# Designing a nanobody against a YcfA family protein

The target is a YcfA family protein, with the sequence: MKLPVLKAKDVIATLEKLGFQVDHVTGSHYIMRHPDGRRAVVPCHANKDVKQGVLRSIIRQAGINLEEFKKLV

The starting nanobody, numbered sequentially along its chain, is: QVQLQESGGGLVQAGGSLRLSCTTSGFTINDLAVSWFRQAPGEEREFVGRIYPRIDSTRYADSVKGRFTISRDNAKNTFYLQMNSLKTEDTAVYYCAAYDLSTRRYYWGQGTQVTVSS

Every structure and every effect on binding described here is a computational prediction rather than a measurement.

## CDR1 and the CDR2 contacts around target Tyr30

The first mutant carries A33I in CDR1, where alanine makes no lasting contact with the target. The substitution is predicted to be highly deleterious. No reliable complex emerges, possibly because the larger, branched side chain lacks room among its present neighbours.

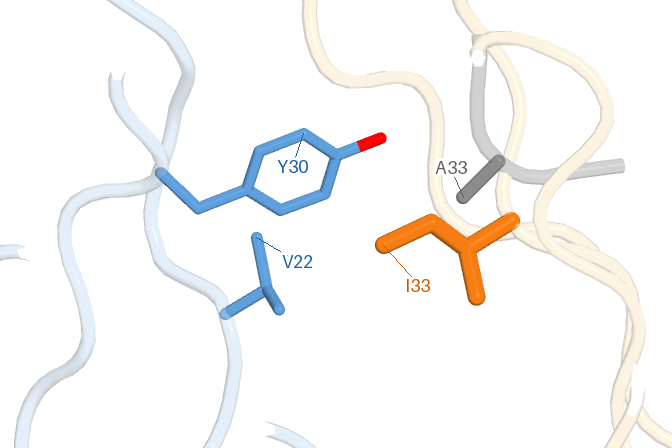
A33I near target Val22 and Tyr30, with the old side chain in gray, the new in orange and target residues in blue. These views use one predicted model apiece and draw its polar contacts as dashes; the description keeps to bonds found in a majority of the models.

The next mutant combines R54F and D56Q in CDR2 with S102F in CDR3. Arg54 hydrogen-bonds to the backbone of target Gly27 and rests against Tyr30, while the binder's Asp56 and Ser102 only graze target Lys9 and Val25, respectively. Predicted binding diminishes sharply. The binding mode becomes uncertain, and although phenylalanine cannot supply arginine's hydrogen bond, no single substitution can be blamed.

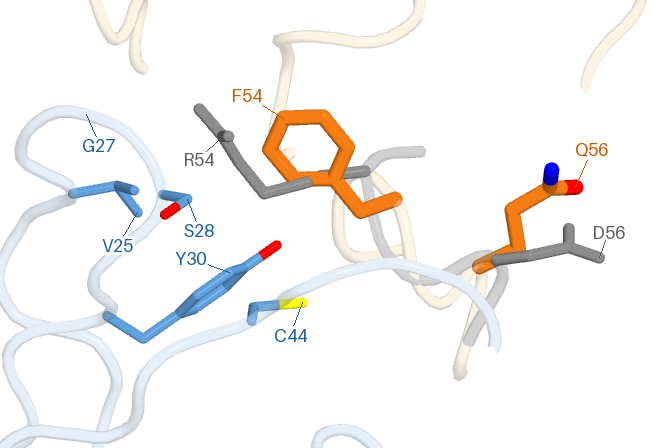
R54F and D56Q with target Val25, Gly27, Ser28, Tyr30 and Cys44.

I55H, R59N and L101T are tried together. Ile55 lies against target Lys9 and Cys44, and Arg59 forms a salt bridge with target Glu16. Leu101 contacts target Val22, His24, Val25 and Tyr30, pairing its backbone with that of Val25. This mutant is a far poorer predicted binder. It cannot be placed with confidence, perhaps because it gives up hydrophobic packing and a charge pair at once.

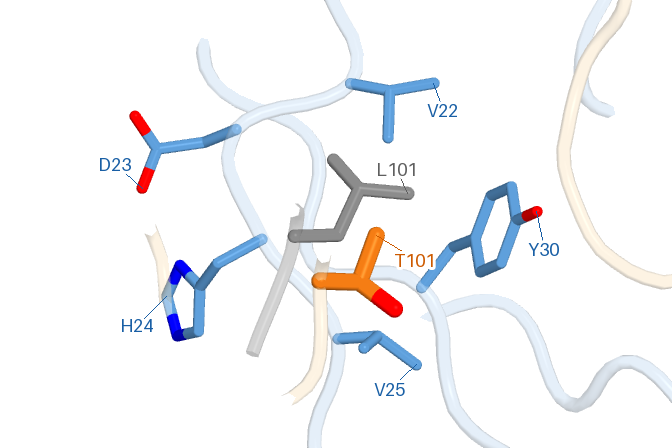
L101T, laid onto the earlier design's pose, with target Val22, Asp23, His24, Val25 and Tyr30.

Y52R replaces a CDR2 tyrosine that hydrogen-bonds to target Glu16 and touches Val22 and Tyr30. It is predicted to impair binding severely, and no dependable pose results. Arginine could in principle pair with the glutamate, but its charge may be poorly suited to the adjoining nonpolar surface.

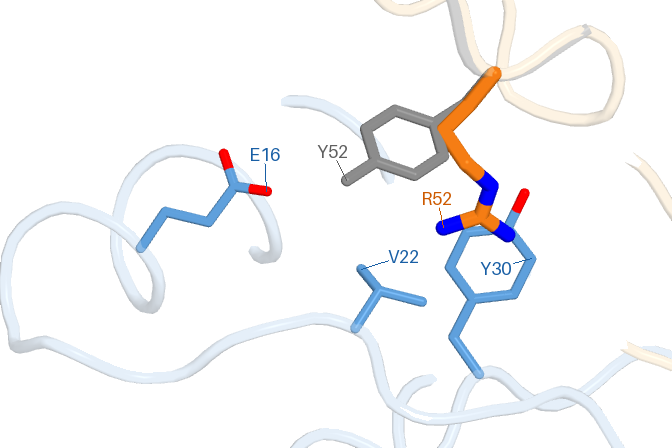
Y52R, laid onto the earlier design's pose, with target Glu16, Val22 and Tyr30.

R54G removes the side chain that reaches target Gly27 and Tyr30. This alone is predicted to be very damaging, leaving no well-defined complex. The arginine's contacts probably matter, although glycine may also make CDR2 too flexible.

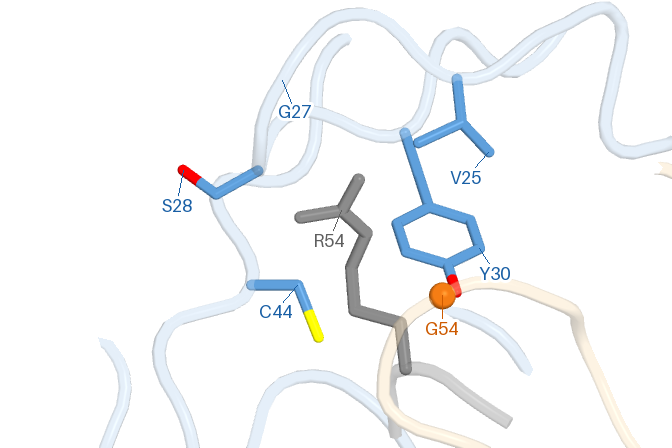
R54G with target Val25, Gly27, Ser28, Tyr30 and Cys44.

## Between the target's helix and strand

Another mutant brings together Y52I, Y99K and S102R. Tyr52 contacts target Glu16, Val22 and Tyr30; in CDR3, Tyr99 hydrogen-bonds to the backbone of target Asp23, and Ser102 brushes target Val25. The combination is predicted to improve binding and becomes the parent sequence.

Ile52 keeps contact with target Tyr30, Lys99 bonds to the backbone of target Val22 and Asp23, and Arg102 finds no steady partner. Elsewhere in the binder, Arg50 gains a salt bridge to target Glu16, and Ile55 meets target Tyr30 as Arg54 and Leu101 leave it. A smaller residue 52 may let CDR2 settle differently, and lysine is well suited to backbone carbonyls, but these contributions cannot be separated.

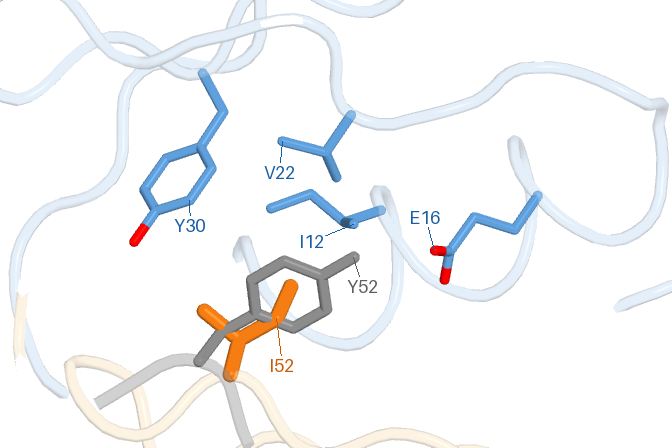
Y52I with target Ile12, Glu16, Val22 and Tyr30.

R50E reverses the charge of the CDR2 residue now paired with Glu16 on the target's helix. Its predicted effect is neutral, and it is not retained. Glu50 sits near a like charge, the binder's Ile55 and Ser57 leave target Lys9, and Lys99 loses its bond to target Val22. New packing may compensate: Ile52, Ile55 and Arg59 reach target Val22, Ile12 and Gln21, respectively.

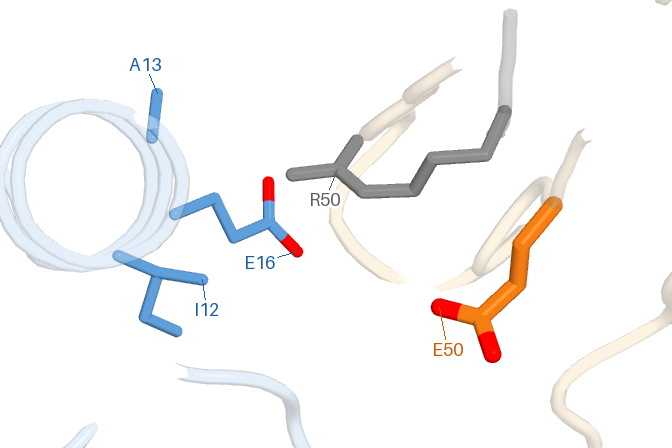
R50E with target Ile12, Ala13 and Glu16.

I55L alters the residue lying against target Lys9, Tyr30 and Cys44. The mutant is a better predicted binder and is carried forward. Leucine touches the same residues, so the contacts do not explain the gain; branching further from the backbone may simply fit better.

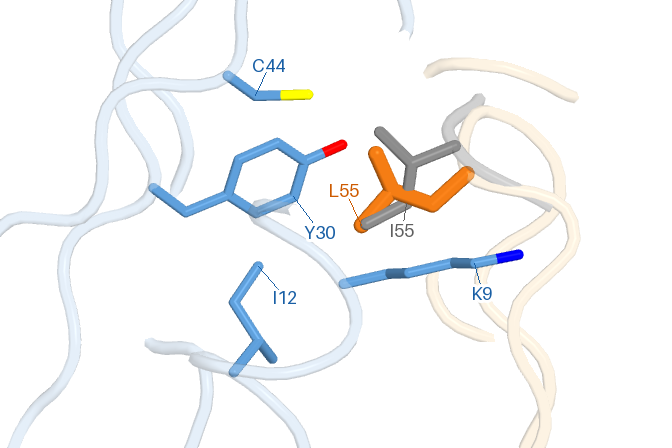
I55L with target Lys9, Ile12, Tyr30 and Cys44.

## The target's Gly27 loop and acidic side chains

R54N, S57D and R102S come next. Arg54 bonds to the backbone of target Gly27, Ser57 rests on target Lys9, and Arg102 skims target Val25, Thr26 and Gly27. Together they are predicted to diminish binding greatly. Asn54 bonds to target Tyr30 instead, Ser102 grazes target Val25, and Asp57 lies close to target Glu16, which loses its salt bridge with Arg59. Leu55 trades target Cys44 for Ile12, while Ile52 gains target Val22. Repulsion between the acids and loss of the loop bond are both plausible causes.

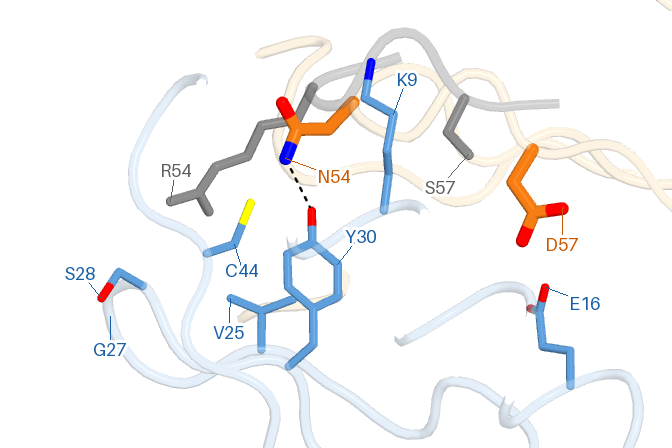
R54N and S57D with target Lys9, Glu16, Val25, Gly27, Ser28, Tyr30 and Cys44.

A further mutant carries I52V, R54L and R104K. In the parent sequence, Ile52 lightly touches target Ile12, Val22 and Tyr30, and Arg54 holds target Gly27. Arg104, in CDR3, forms a salt bridge with target Asp23 and both packs against and hydrogen-bonds to His24, near the target's positively charged Arg33. The set is predicted to be strongly deleterious. Val52 only grazes target Val22, Leu54 leans on target Tyr30, and Lys104 keeps just the packing with target His24. Ser57 also leaves target Lys9, and Lys99 loses its bond to target Val22. The combined loss of polar contacts may be responsible.

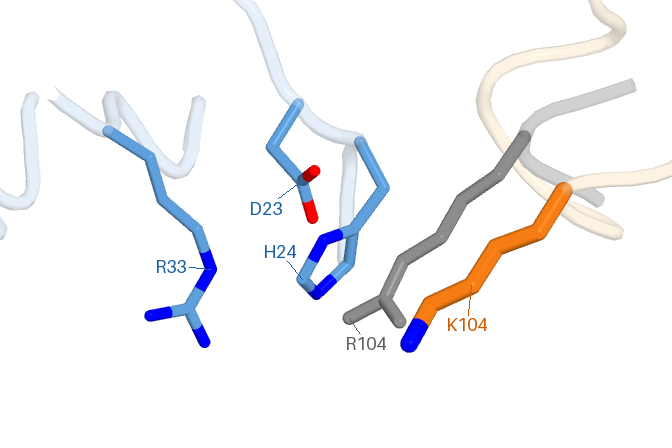
R104K with target Asp23, His24 and Arg33.

R50K, R54V and R102M replace the arginines that, respectively, pair with target Glu16, bond to Gly27 and skim Val25 to Gly27. The result is a much poorer predicted binder, with no trustworthy pose. Losing Arg54 could be enough, given R54G, but the other substitutions may contribute.

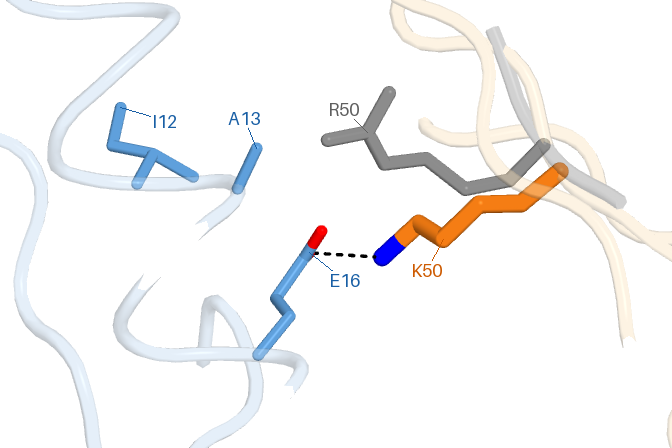
R50K with target Ile12, Ala13 and Glu16.

## Packing around target Val22

L101I changes the CDR3 leucine that covers target Val22, His24 and Val25. It is predicted to be tolerated without benefit, so the parent sequence stands. Ile101 retains the backbone bond to target Val25 and exchanges His24 for Tyr30, while Arg104 adds packing against target Asp23. These shifts appear to balance.

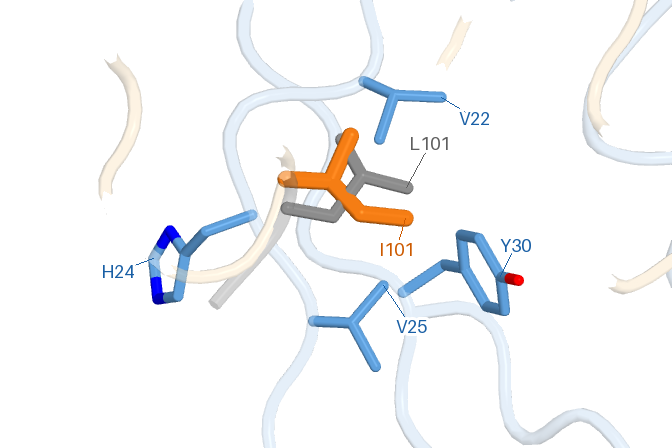
L101I with target Val22, His24, Val25 and Tyr30.

A33I is now tried in the current parent sequence, where Ala33 still has no stable target contact. Here it is predicted to boost binding, and it is kept. Ile33 makes a hydrophobic contact with target Val22. The same substitution was very damaging in the starting design, so its value depends on context. Replacing the bulky Tyr52, which also touched that valine, may have opened the space, although the backgrounds differ at other positions too.

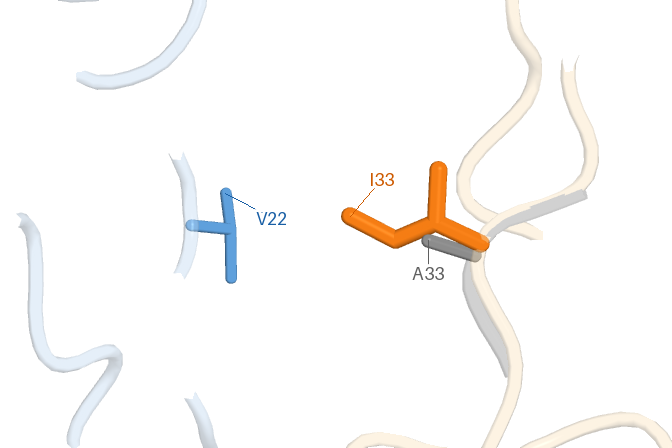
A33I with target Val22.

I33S, R54L and R104H together alter the binder's contacts with target Val22, with Gly27, and with Asp23 and His24, respectively. Binding is predicted to be heavily impaired. Ser33 has no lasting partner, Leu54 scarcely reaches target Tyr30, and His104 retains only packing against target His24. Lys99 also stops packing against target Asp23. The damage may be spread across these separate sites.

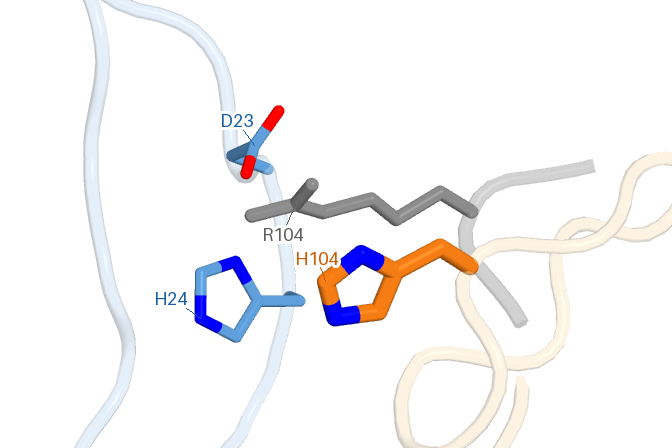
R104H with target Asp23 and His24.

## Target Glu16 and the strand beside CDR3

R50Y puts an aromatic ring in place of the arginine paired with target Glu16. The substitution is predicted to be severely damaging. Tyr50 hydrogen-bonds to that glutamate and lies against it, while Arg59 loses its packing there and the binder's framework Lys65 is no longer near target Lys17. Because R50E was tolerated in an earlier parent sequence, the missing salt bridge is an incomplete explanation; the rigid ring may crowd the helix.

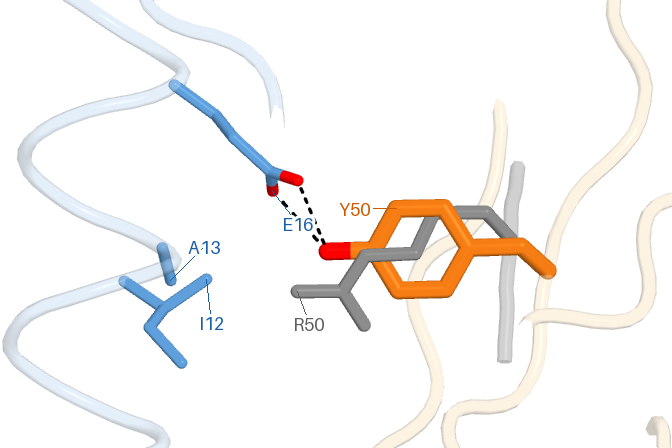
R50Y with target Ile12, Ala13 and Glu16.

L101I returns with Ile33 in place, the leucine again touching target Val22, His24 and Val25. It is predicted to be neutral and is not adopted. Isoleucine now packs only against target Val25 but preserves the backbone bond, suggesting that this pairing matters more than the exact hydrophobic contacts.

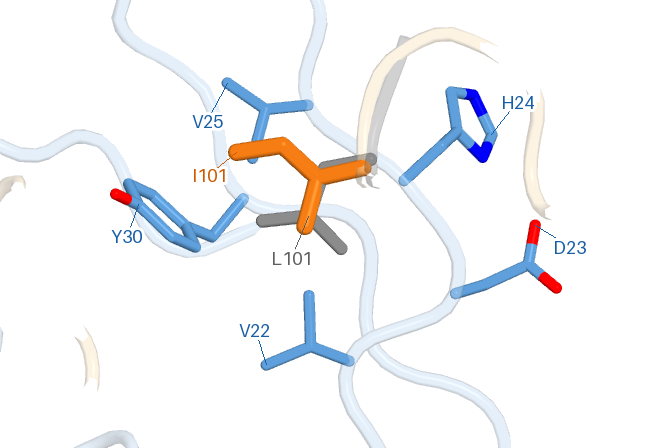
L101I with target Val22, Asp23, His24, Val25 and Tyr30.

R104K, on its own, replaces the arginine that engages target Asp23 and His24 near Arg33. The change is predicted to be tolerated, with no gain, and the parent sequence keeps arginine. Lysine loses the hydrogen bond to target His24 and the proximity to Arg33, but retains the Asp23 salt bridge and His24 packing, which seem sufficient.

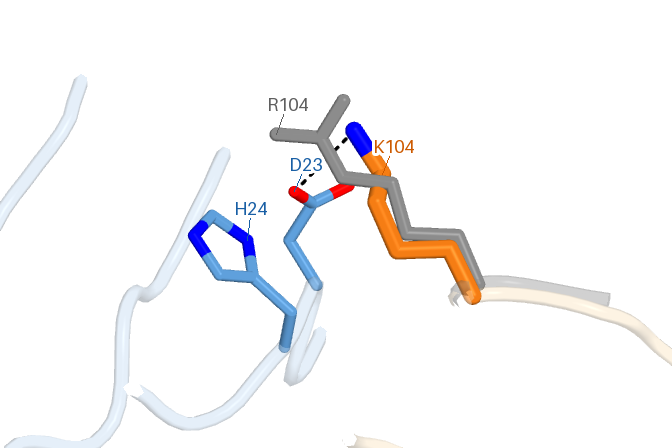
R104K with target Asp23 and His24.

## The interface as a whole

The best design carries A33I, Y52I, I55L, Y99K and S102R. It is a far better predicted binder than the starting nanobody, and its interface is modelled with confidence.

Its sequence is: QVQLQESGGGLVQAGGSLRLSCTTSGFTINDLIVSWFRQAPGEEREFVGRIIPRLDSTRYADSVKGRFTISRDNAKNTFYLQMNSLKTEDTAVYYCAAKDLRTRRYYWGQGTQVTVSS

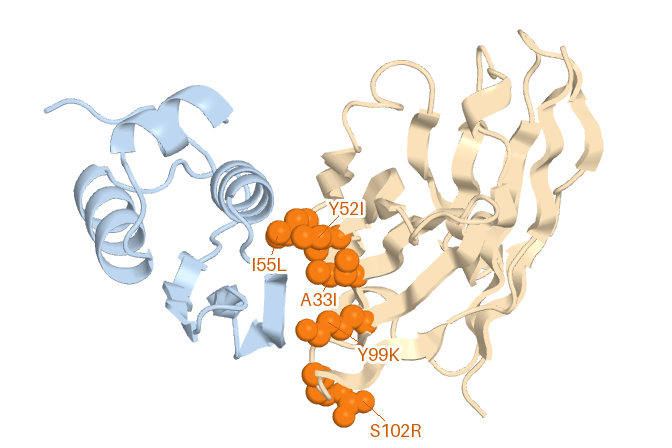
The final complex, with the target in pale blue, the binder in pale orange and side chains that differ from the start as orange spheres.

The predictions favor aliphatic side chains over target Val22 and Tyr30: isoleucine at binder position 52, leucine at 55, and isoleucine at 33 once its surroundings allow. Along the target's strand, they favor Lys99 bonding to the backbone, leucine or isoleucine at 101 pairing with target Val25, and arginine or lysine at 104 opposite target Asp23. In CDR2, they support keeping Arg54 for the target's Gly27 loop, since every mutant lacking it fares much worse. Arg59 opposite target Glu16 and a small, uncharged residue at 57 also appear useful, though neither is tested alone.

The choices to avoid, on these predictions, are tyrosine at 50, arginine at 52 and probably a large residue 33 alongside Tyr52. Less certainly, because they appear only in combinations, an acid at 57 and polar replacements at 33, 55 or 101 are also disfavored.